The target is Protein C10 from Endopterygota, and the sequence used here may be just one domain of it.

Target sequence: MNNDTAKQILIDIIRTVNQPENSKKLSEAKASAGKEMLLMMQHVFPLVMQLQTEVIKSYGFSGNREGLVQFSQLIRELEREDVEIARLRSQIRAIYLPPIAINTTNDILI

Starting minibinder, 89 residues: SKEKARELLRIVDGLRPVIKKYEERLKRGGSGDPSEEIKRAFVSLLIKAGEVLPDDEELKRHLRRIRERGRSKADILAAVISVYEKFIV

Predicted structure:
């Protein structure tokens, strides 16, 4: 997979998550979790995984969890050398992770 | 690789029941801190994740923090999030 195809897929993920019906489902899942970050993962991640898997399937990846893991790992390799891929992934993470969870992965709490 | 993806999937499948046990504890009005049994289960799976991804510097940092800072809820949470993020973009 080349960098241009990777960018196209990431853009399609953003478009898919921003569709009104998906955005509503995501907001409801986040609300169900309340303040507990582990519960957010229980409610939010299945929806995120479903949406991303549906997008990558149209690009020839396996339409399952294994295909999504392979895609995700490839994006993490590509973003090390491509600033735009890194920007797009950061934009995607901001959609489903709250600011405190993002800071937790880089540093333990503000 | 396909083998690493399968091993990561086994780890996430193992994390689900541990998270459910934590959720049940919260529903019973617990302190919001995981029990020692729940902490041990999380840490065991996180160590296995580090073995699957030995070159993942972010996960190494999380595991080091857990070891050095007494298995705090915050450090365990950050590490579990890091593992789940390996599955999605």
């Amino acid at each position: 997979m080349n960098n241009d195809t990777a960018k196209q897929i990431l853009i399609d993920i953003i478009r898919t998550v921003n569709q009104p019906e998906n955005s509503k489902k995501l907001s409801e899942a986040k609300a169900s979790a309340g303040k507990e970050m582990l519960l957010m993962m229980q409610h939010v991640f299945p929806l995120v995984m479903q949406l991303q898997t549906e997008v990558i399937k149209s690009y020839g990846f396996s339409g399952n969890r294994e295909g999504l893991v392979q895609f995700s790992q490839l994006i993490r390799e590509l973003e090390r050398e491509d600033v735009e891929i890194a920007r797009l992934r950061s934009q995607i993470r901001a959609i489903y992770l709250p600011p405190i969870a993002i800071n937790t992965t880089n540093d333990i709490l503000i | 690789s396909k083998e690493k993806a399968r091993e990561l999937l086994r780890i996430v499948d193992g994390l689900r029941p541990v998270i459910k046990k934590y959720e049940e504890r919260l529903k019973r009005g617990g302190s919001g801190d995981p029990s020692e049994e729940i902490k041990r289960a999380f840490v065991s799976l996180l160590i296995k994740a580090g073995e699957v991804l030995p070159d993942d510097e972010e996960l190494k940092r999380h595991l080091r923090r857990i070891r050095e800072r007494g298995r705090s809820k915050a450090d365990i949470l950050a590490a579990v999030i890091s593992v789940y993020e390996k599955f999605i973009v």

The site is mostly helical. Target M37, L38, M41, F45, M49 and V69 offer a nonpolar surface, accompanied by charged E36, R65, E66, R76 and R93. The binder meets it chiefly through helix 1, helix 4 and a short C-terminal tail. All structures and outcomes here come from computation, not experiment. Each round edits the current lead, the best binder so far, beginning with the starting design.

## Round 1: I19->L

Q: Does I19->L reduce how well the binder holds the target?

A: No, the predicted hold is unaffected. In helix 1, I19 rests against target Q42. Leucine, which branches farther from the backbone, also reaches target L38 and M41, but some packing is lost elsewhere. The edit is not kept.

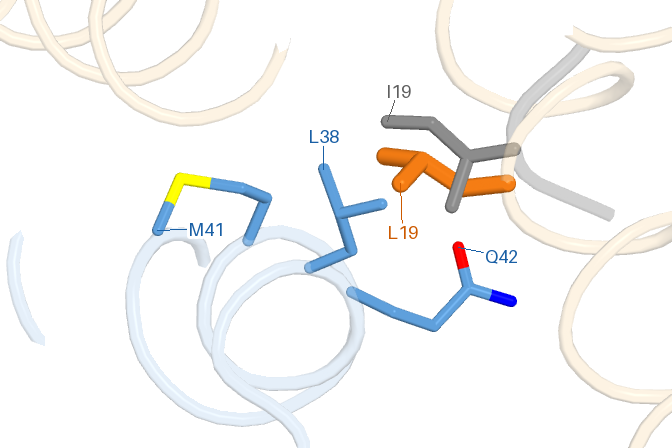
I19->L, with the old side chain gray, the new one orange, and target L38, M41 and Q42 blue. Here and below, any dashes link polar atoms that lie close in one sampled model; the text counts only contacts that most of the models share.

## Round 2: R69->H

Q: Would R69->H tighten or loosen the grip?

A: Neither, by prediction. At this helix 3 position, neither arginine nor the shorter histidine makes lasting contact with the target, which probably explains the tie. The binder keeps R69.

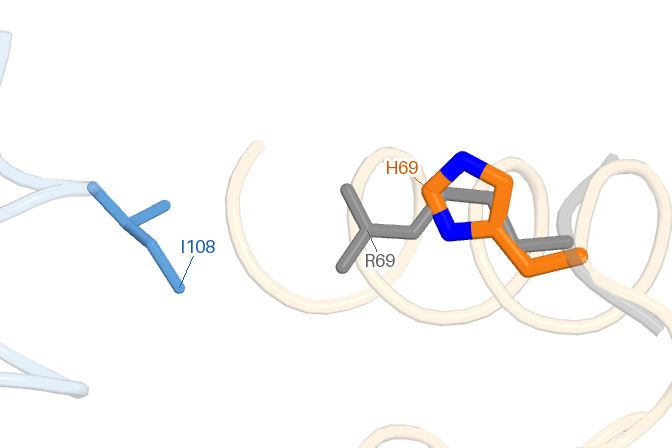
R69->H, shown with target I108.

## Round 3: K2->H

Q: Judge the K2->H variant: does binding drop?

A: No, predicted binding holds steady. K2, at the start of helix 1, only grazes target E66 and Q70. Histidine forms a hydrogen bond to that glutamine, perhaps merely replacing one made with water. The current lead stands.

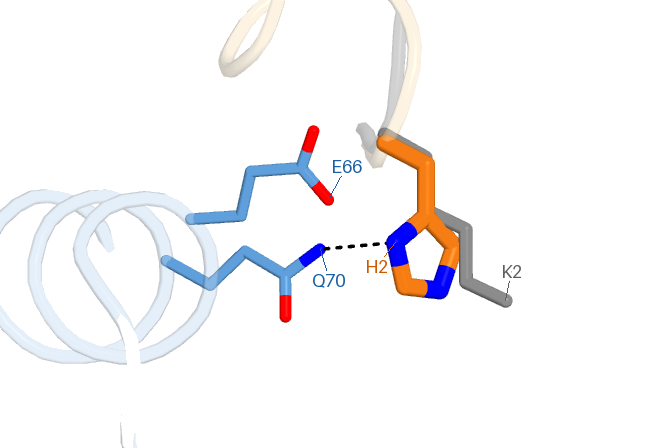
K2->H, with target E66 and Q70.

## Round 4: V89->A

Q: Does V89->A weaken the binder's hold?

A: No, the modelled hold is much the same. The binder's terminal valine nestles among target L10, F71, S72, I75, R89 and I92. Alanine gives up most of that packing, but still touches target F71 and makes backbone hydrogen bonds with Q52 and S72, which may suffice. Valine stays.

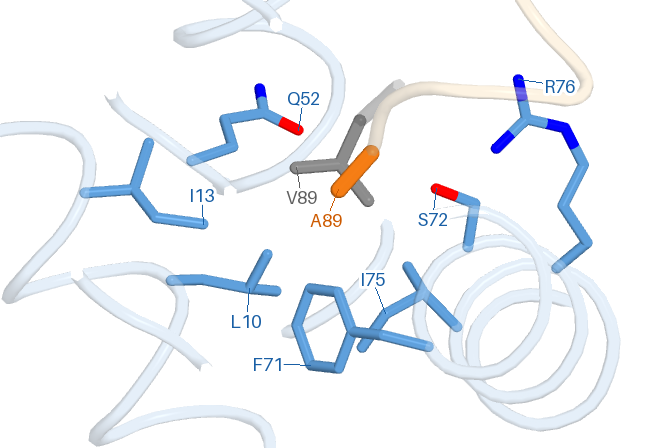
V89->A, with target residues including L10, Q52, F71 and S72.

## Round 5: Y84->M

Q: Would Y84->M tighten or loosen the grip?

A: Neither is expected. Y84 in helix 4 lies against target M41 and F45, and flexible methionine covers the same pair. Nonpolar contact seems to matter more here than an aromatic ring. The edit is set aside.

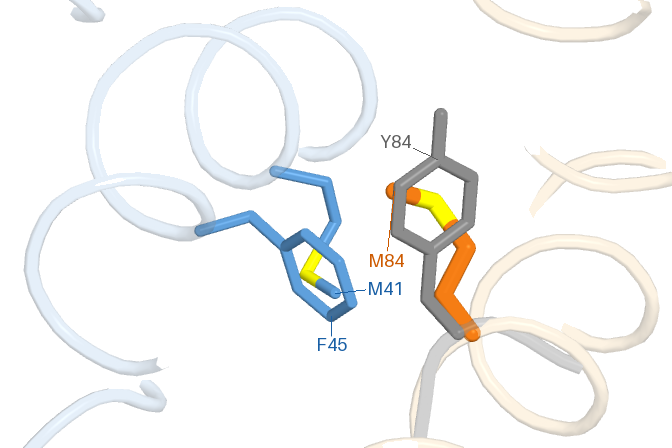
Y84->M, with target M41 and F45.

## Round 6: A74->L

Q: Judge the A74->L variant: does binding drop?

A: No, computed binding stays level. A74 in helix 4 just brushes target T104, and leucine finds no consistent partner, so its added bulk apparently goes unused. Alanine remains.

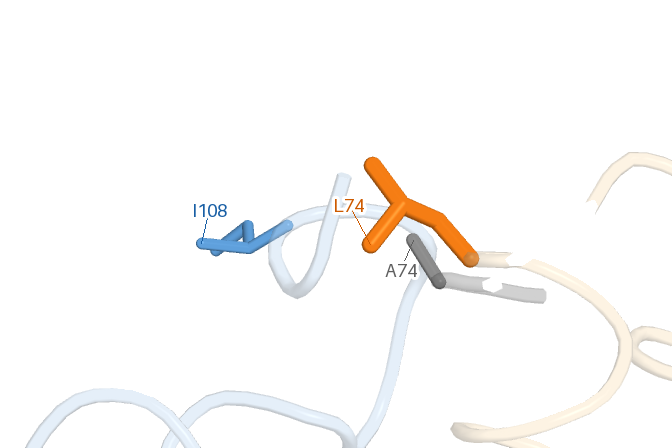
A74->L, shown with target I108.

## Round 7: I81->V

Q: Does I81->V reduce the hold on the target?

A: No, the predicted hold hardly changes. I81 in helix 4 touches target M37 and M41. Valine, one carbon smaller and likewise branched next to the backbone, preserves both contacts. The current lead is unchanged.

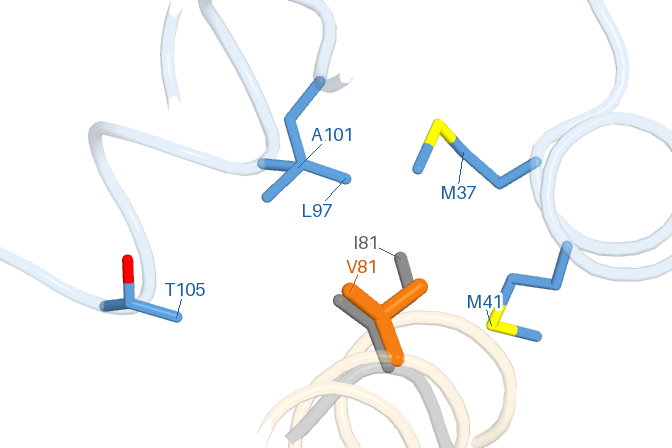
I81->V, with target residues including M37, M41 and L97.

## Round 8: K73->N

Q: Would K73->N tighten or loosen the grip?

A: Neither, as modelled. K73 in helix 4 forms a salt bridge with target E36, which short, neutral asparagine loses. The bridge may be worth little, as is common when water competes for the charges. Lysine is retained.

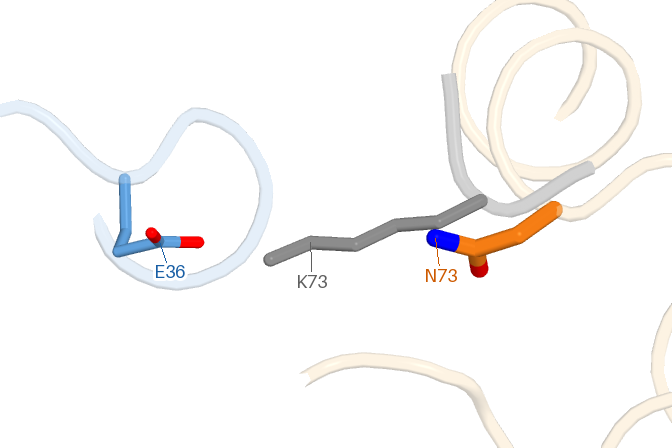
K73->N, with target E36.

## Round 9: K2->R

Q: Judge the K2->R variant: does binding drop?

A: No, it is predicted to hold steady. Arginine keeps the positive charge at the tip of helix 1, but only skims target E66, much as lysine skims E66 and Q70. The edit is not adopted.

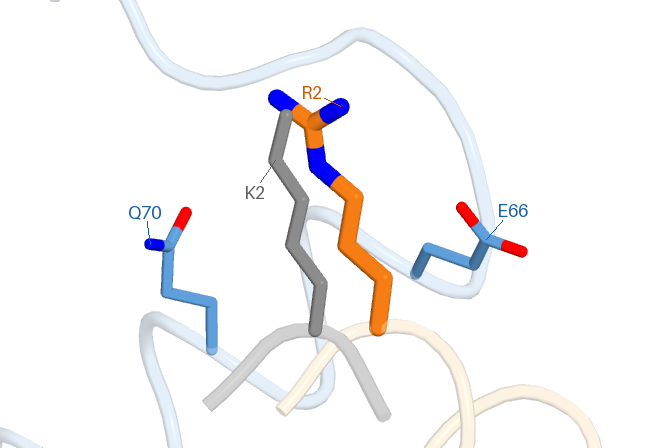
K2->R, with target E66 and Q70.

## Round 10: E85->F

Q: Does E85->F lessen the binder's hold?

A: No, the computed hold is about equal. E85 in helix 4 makes a salt bridge with target R93 and a backbone hydrogen bond with target R76. Phenylalanine exchanges these for packing against target F45, R93 and L97, apparently an even trade. Glutamate stays.

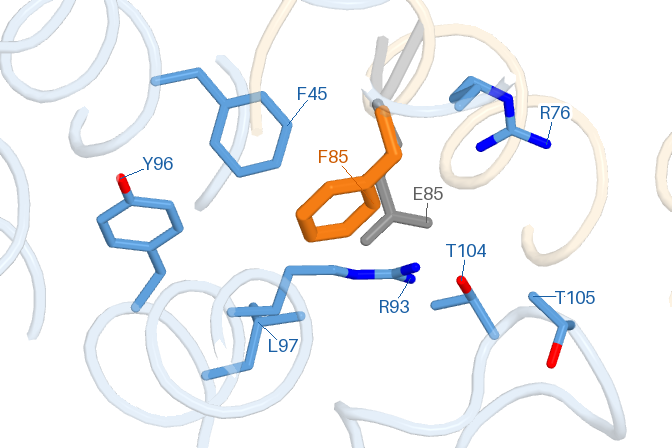
E85->F, with target residues including F45, R76, R93 and L97.

## Round 11: K2->E

Q: Would K2->E tighten or loosen the grip?

A: Neither, the prediction suggests. Glutamate replaces lysine's glancing contacts with a negative charge near target E66. Even this pairing of like charges is tolerated, suggesting that the tip of helix 1 contributes little. The binder keeps K2.

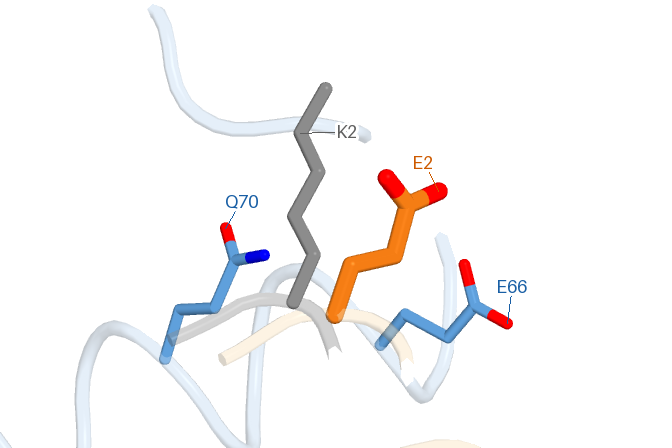
K2->E, with target E66 and Q70.

## Round 12: K86->T

Q: Judge the K86->T variant: does binding drop?

A: No, modelled binding holds steady. K86 in helix 4 has a backbone hydrogen bond with target Q73 but sits near positively charged target R76. Threonine removes both the bond and the possible repulsion, and the effects may cancel. The current lead stands.

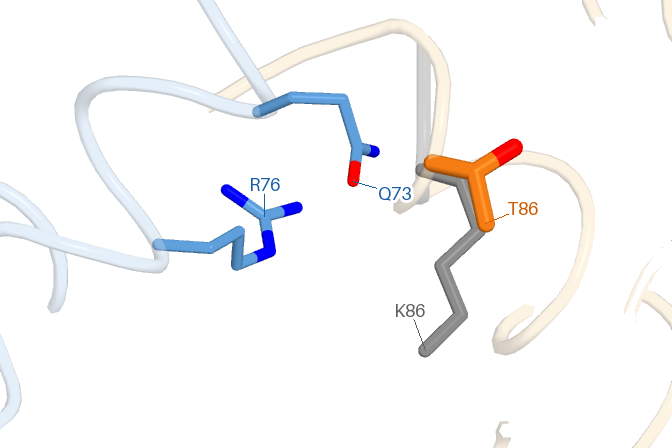
K86->T, with target Q73 and R76.

## Round 13: K20->L

Q: Does K20->L reduce how well the binder holds on?

A: No, the expected hold is unaffected. Lysine and leucine at this helix 1 position both scarcely reach target Q42, so a nonpolar side chain probably has little to bury itself against. Lysine remains.

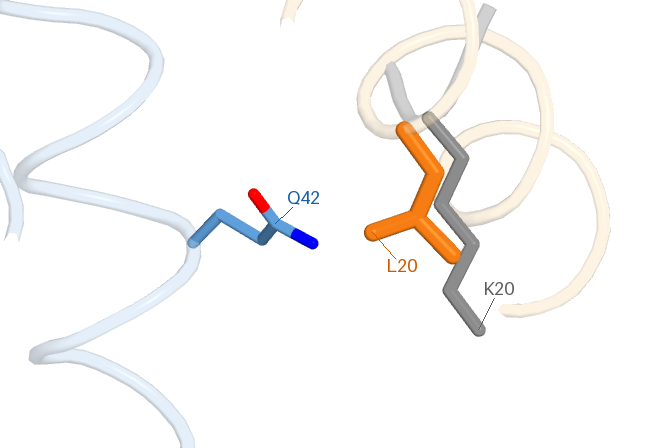
K20->L, with target Q42.

## Round 14: L77->V

Q: Would L77->V tighten or loosen the grip?

A: Tighten it, by prediction. In helix 4, valine sits against target M37 and L38 just as leucine does, while binder Y22 gains packing against target E36. A compact side chain may let the surfaces settle together better, though the contacts alone do not establish this. The variant becomes the current lead.

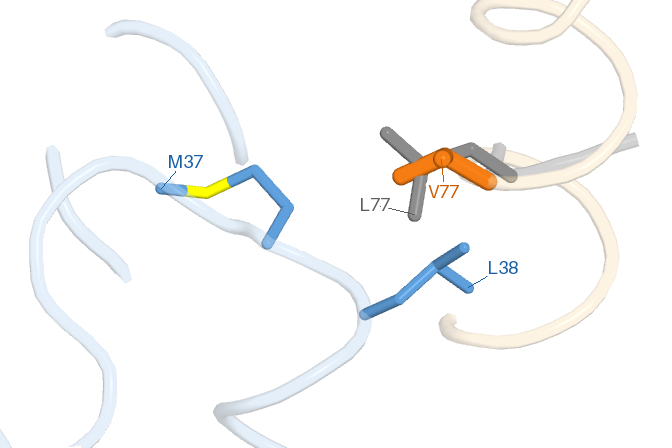
L77->V, with target M37 and L38.

## Round 15: F87->V

Q: Judge the F87->V variant: does binding drop?

A: No, predicted binding climbs. At the end of helix 4, both phenylalanine and valine lean on target V69, so the contacts leave the gain unexplained. Possibly the ring is bulkier than this nonpolar spot comfortably accepts. V87 joins V77 in the current lead.

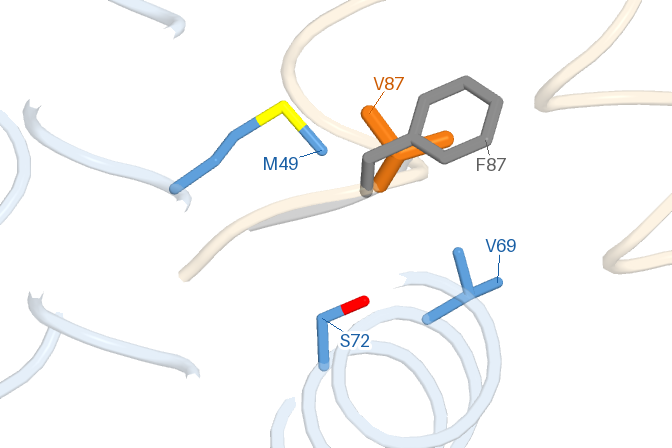
F87->V, with target M49, V69 and S72.

## Round 16: I19->L

Q: Does I19->L reduce the hold now that the binder carries V77 and V87?

A: No, the predicted hold is again unaffected. In this background, I19 in helix 1 already meets target L38, M41 and Q42, and leucine simply matches it. Isoleucine stays.

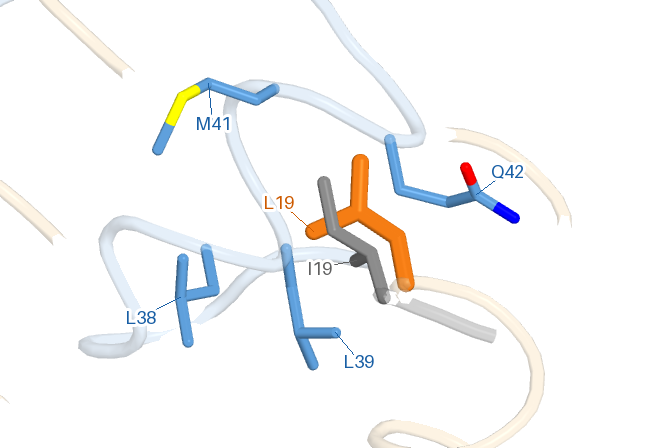
I19->L, with target L38, L39, M41 and Q42.

## Round 17: Y84->F

Q: Would Y84->F tighten or loosen the grip?

A: Neither, as computed. Without its hydroxyl, the helix 4 ring still covers target M41 and F45. As with methionine in round 5, nonpolar packing appears to be enough. The edit is not carried forward.

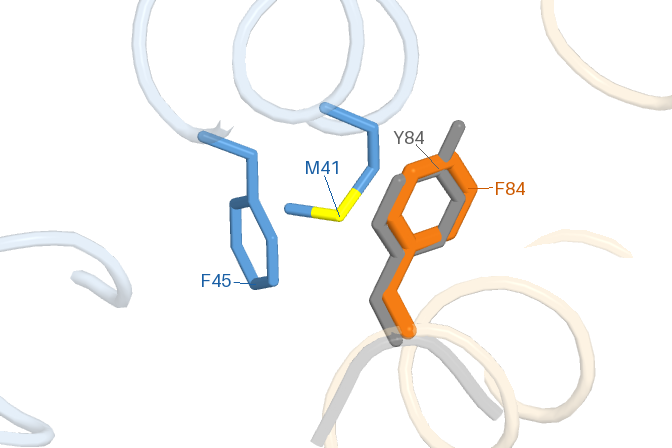
Y84->F, with target M41 and F45.

## Round 18: Y22->N

Q: Judge the Y22->N variant: does binding drop?

A: No, it is expected to stay level. Y22 in helix 1 hydrogen-bonds to target E36 and lies against both that residue and target L38. Asparagine retains only a faint touch on the leucine, and the contacts do not explain why the loss costs so little. Tyrosine is kept.

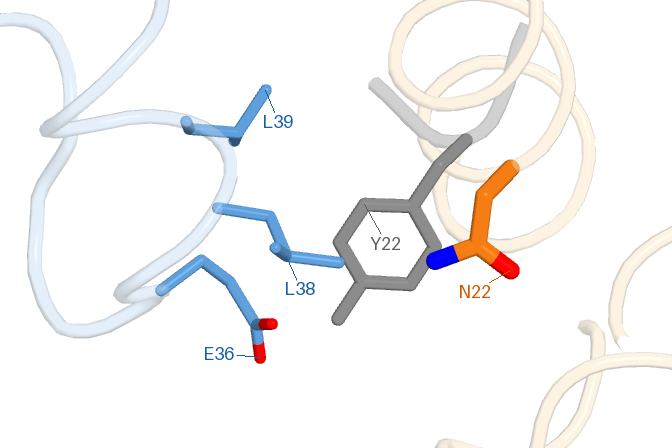
Y22->N, with target E36, L38 and L39.

## Round 19: I81->L

Q: Does I81->L reduce the hold on the target?

A: No, the predicted hold becomes firmer. In the current lead, I81 in helix 4 contacts target M37, M41 and L97. Leucine swaps target M37 for F45, and binder R16 gains contact with target Q42, although some contacts elsewhere lapse. Since valine only tied in round 7, albeit in an earlier background, branching farther from the backbone may be what suits this patch. The edit is kept.

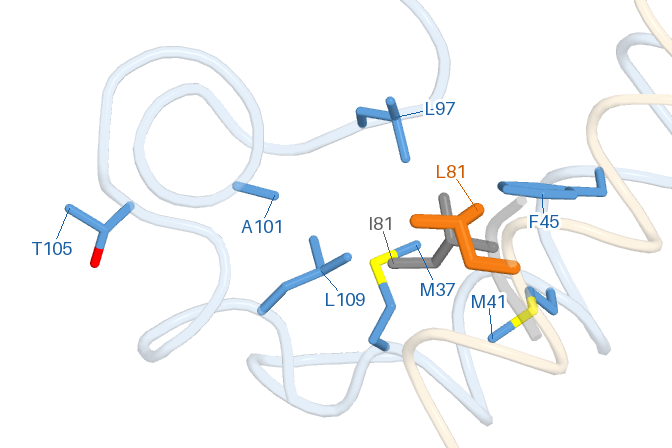
I81->L, with target residues including M37, M41, F45 and L97.

## The best design

The top-ranked variant carries L77->V + F87->V + I81->L. It is predicted to bind far better than the start, and its interface is modelled with confidence.

Final sequence: SKEKARELLRIVDGLRPVIKKYEERLKRGGSGDPSEEIKRAFVSLLIKAGEVLPDDEELKRHLRRIRERGRSKADIVAAVLSVYEKVIV

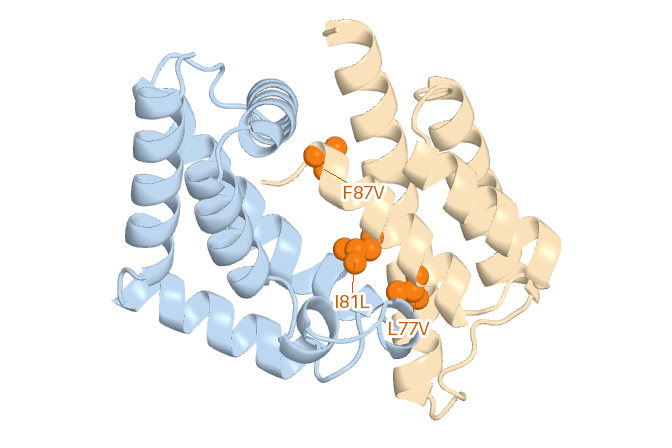
The final complex, with the target pale blue, the binder pale orange, and side chains that differ from the start as orange spheres.

## What this target wants

The predictions favor a nonpolar face on helix 4 with well-fitted aliphatic side chains. That means compact V77 against target M37, L38 and I110, L81 against target M41, F45 and L97, and compact V87 against target M49 and V69. Binder position 84 covers target M41 and F45 about equally well with tyrosine, phenylalanine or methionine.

In the tail, binder I88, which is never varied, sits among target F45, V48, M49 and Y96. Binder position 89 supplies backbone hydrogen bonds as either valine or alanine. Helix 1 adds isoleucine or leucine at position 19, beside target L38 and Q42, along with untested salt bridges from binder R6 to target E66 and from binder D13 to target R65.

The predictions give no reward for changing charge at binder positions 2, 73, 85 or 86, or for adding leucine at 20 or 74, where it hardly meets the target. They favor avoiding the bulkier leucine at 77 and phenylalanine at 87, and choosing leucine over isoleucine at 81.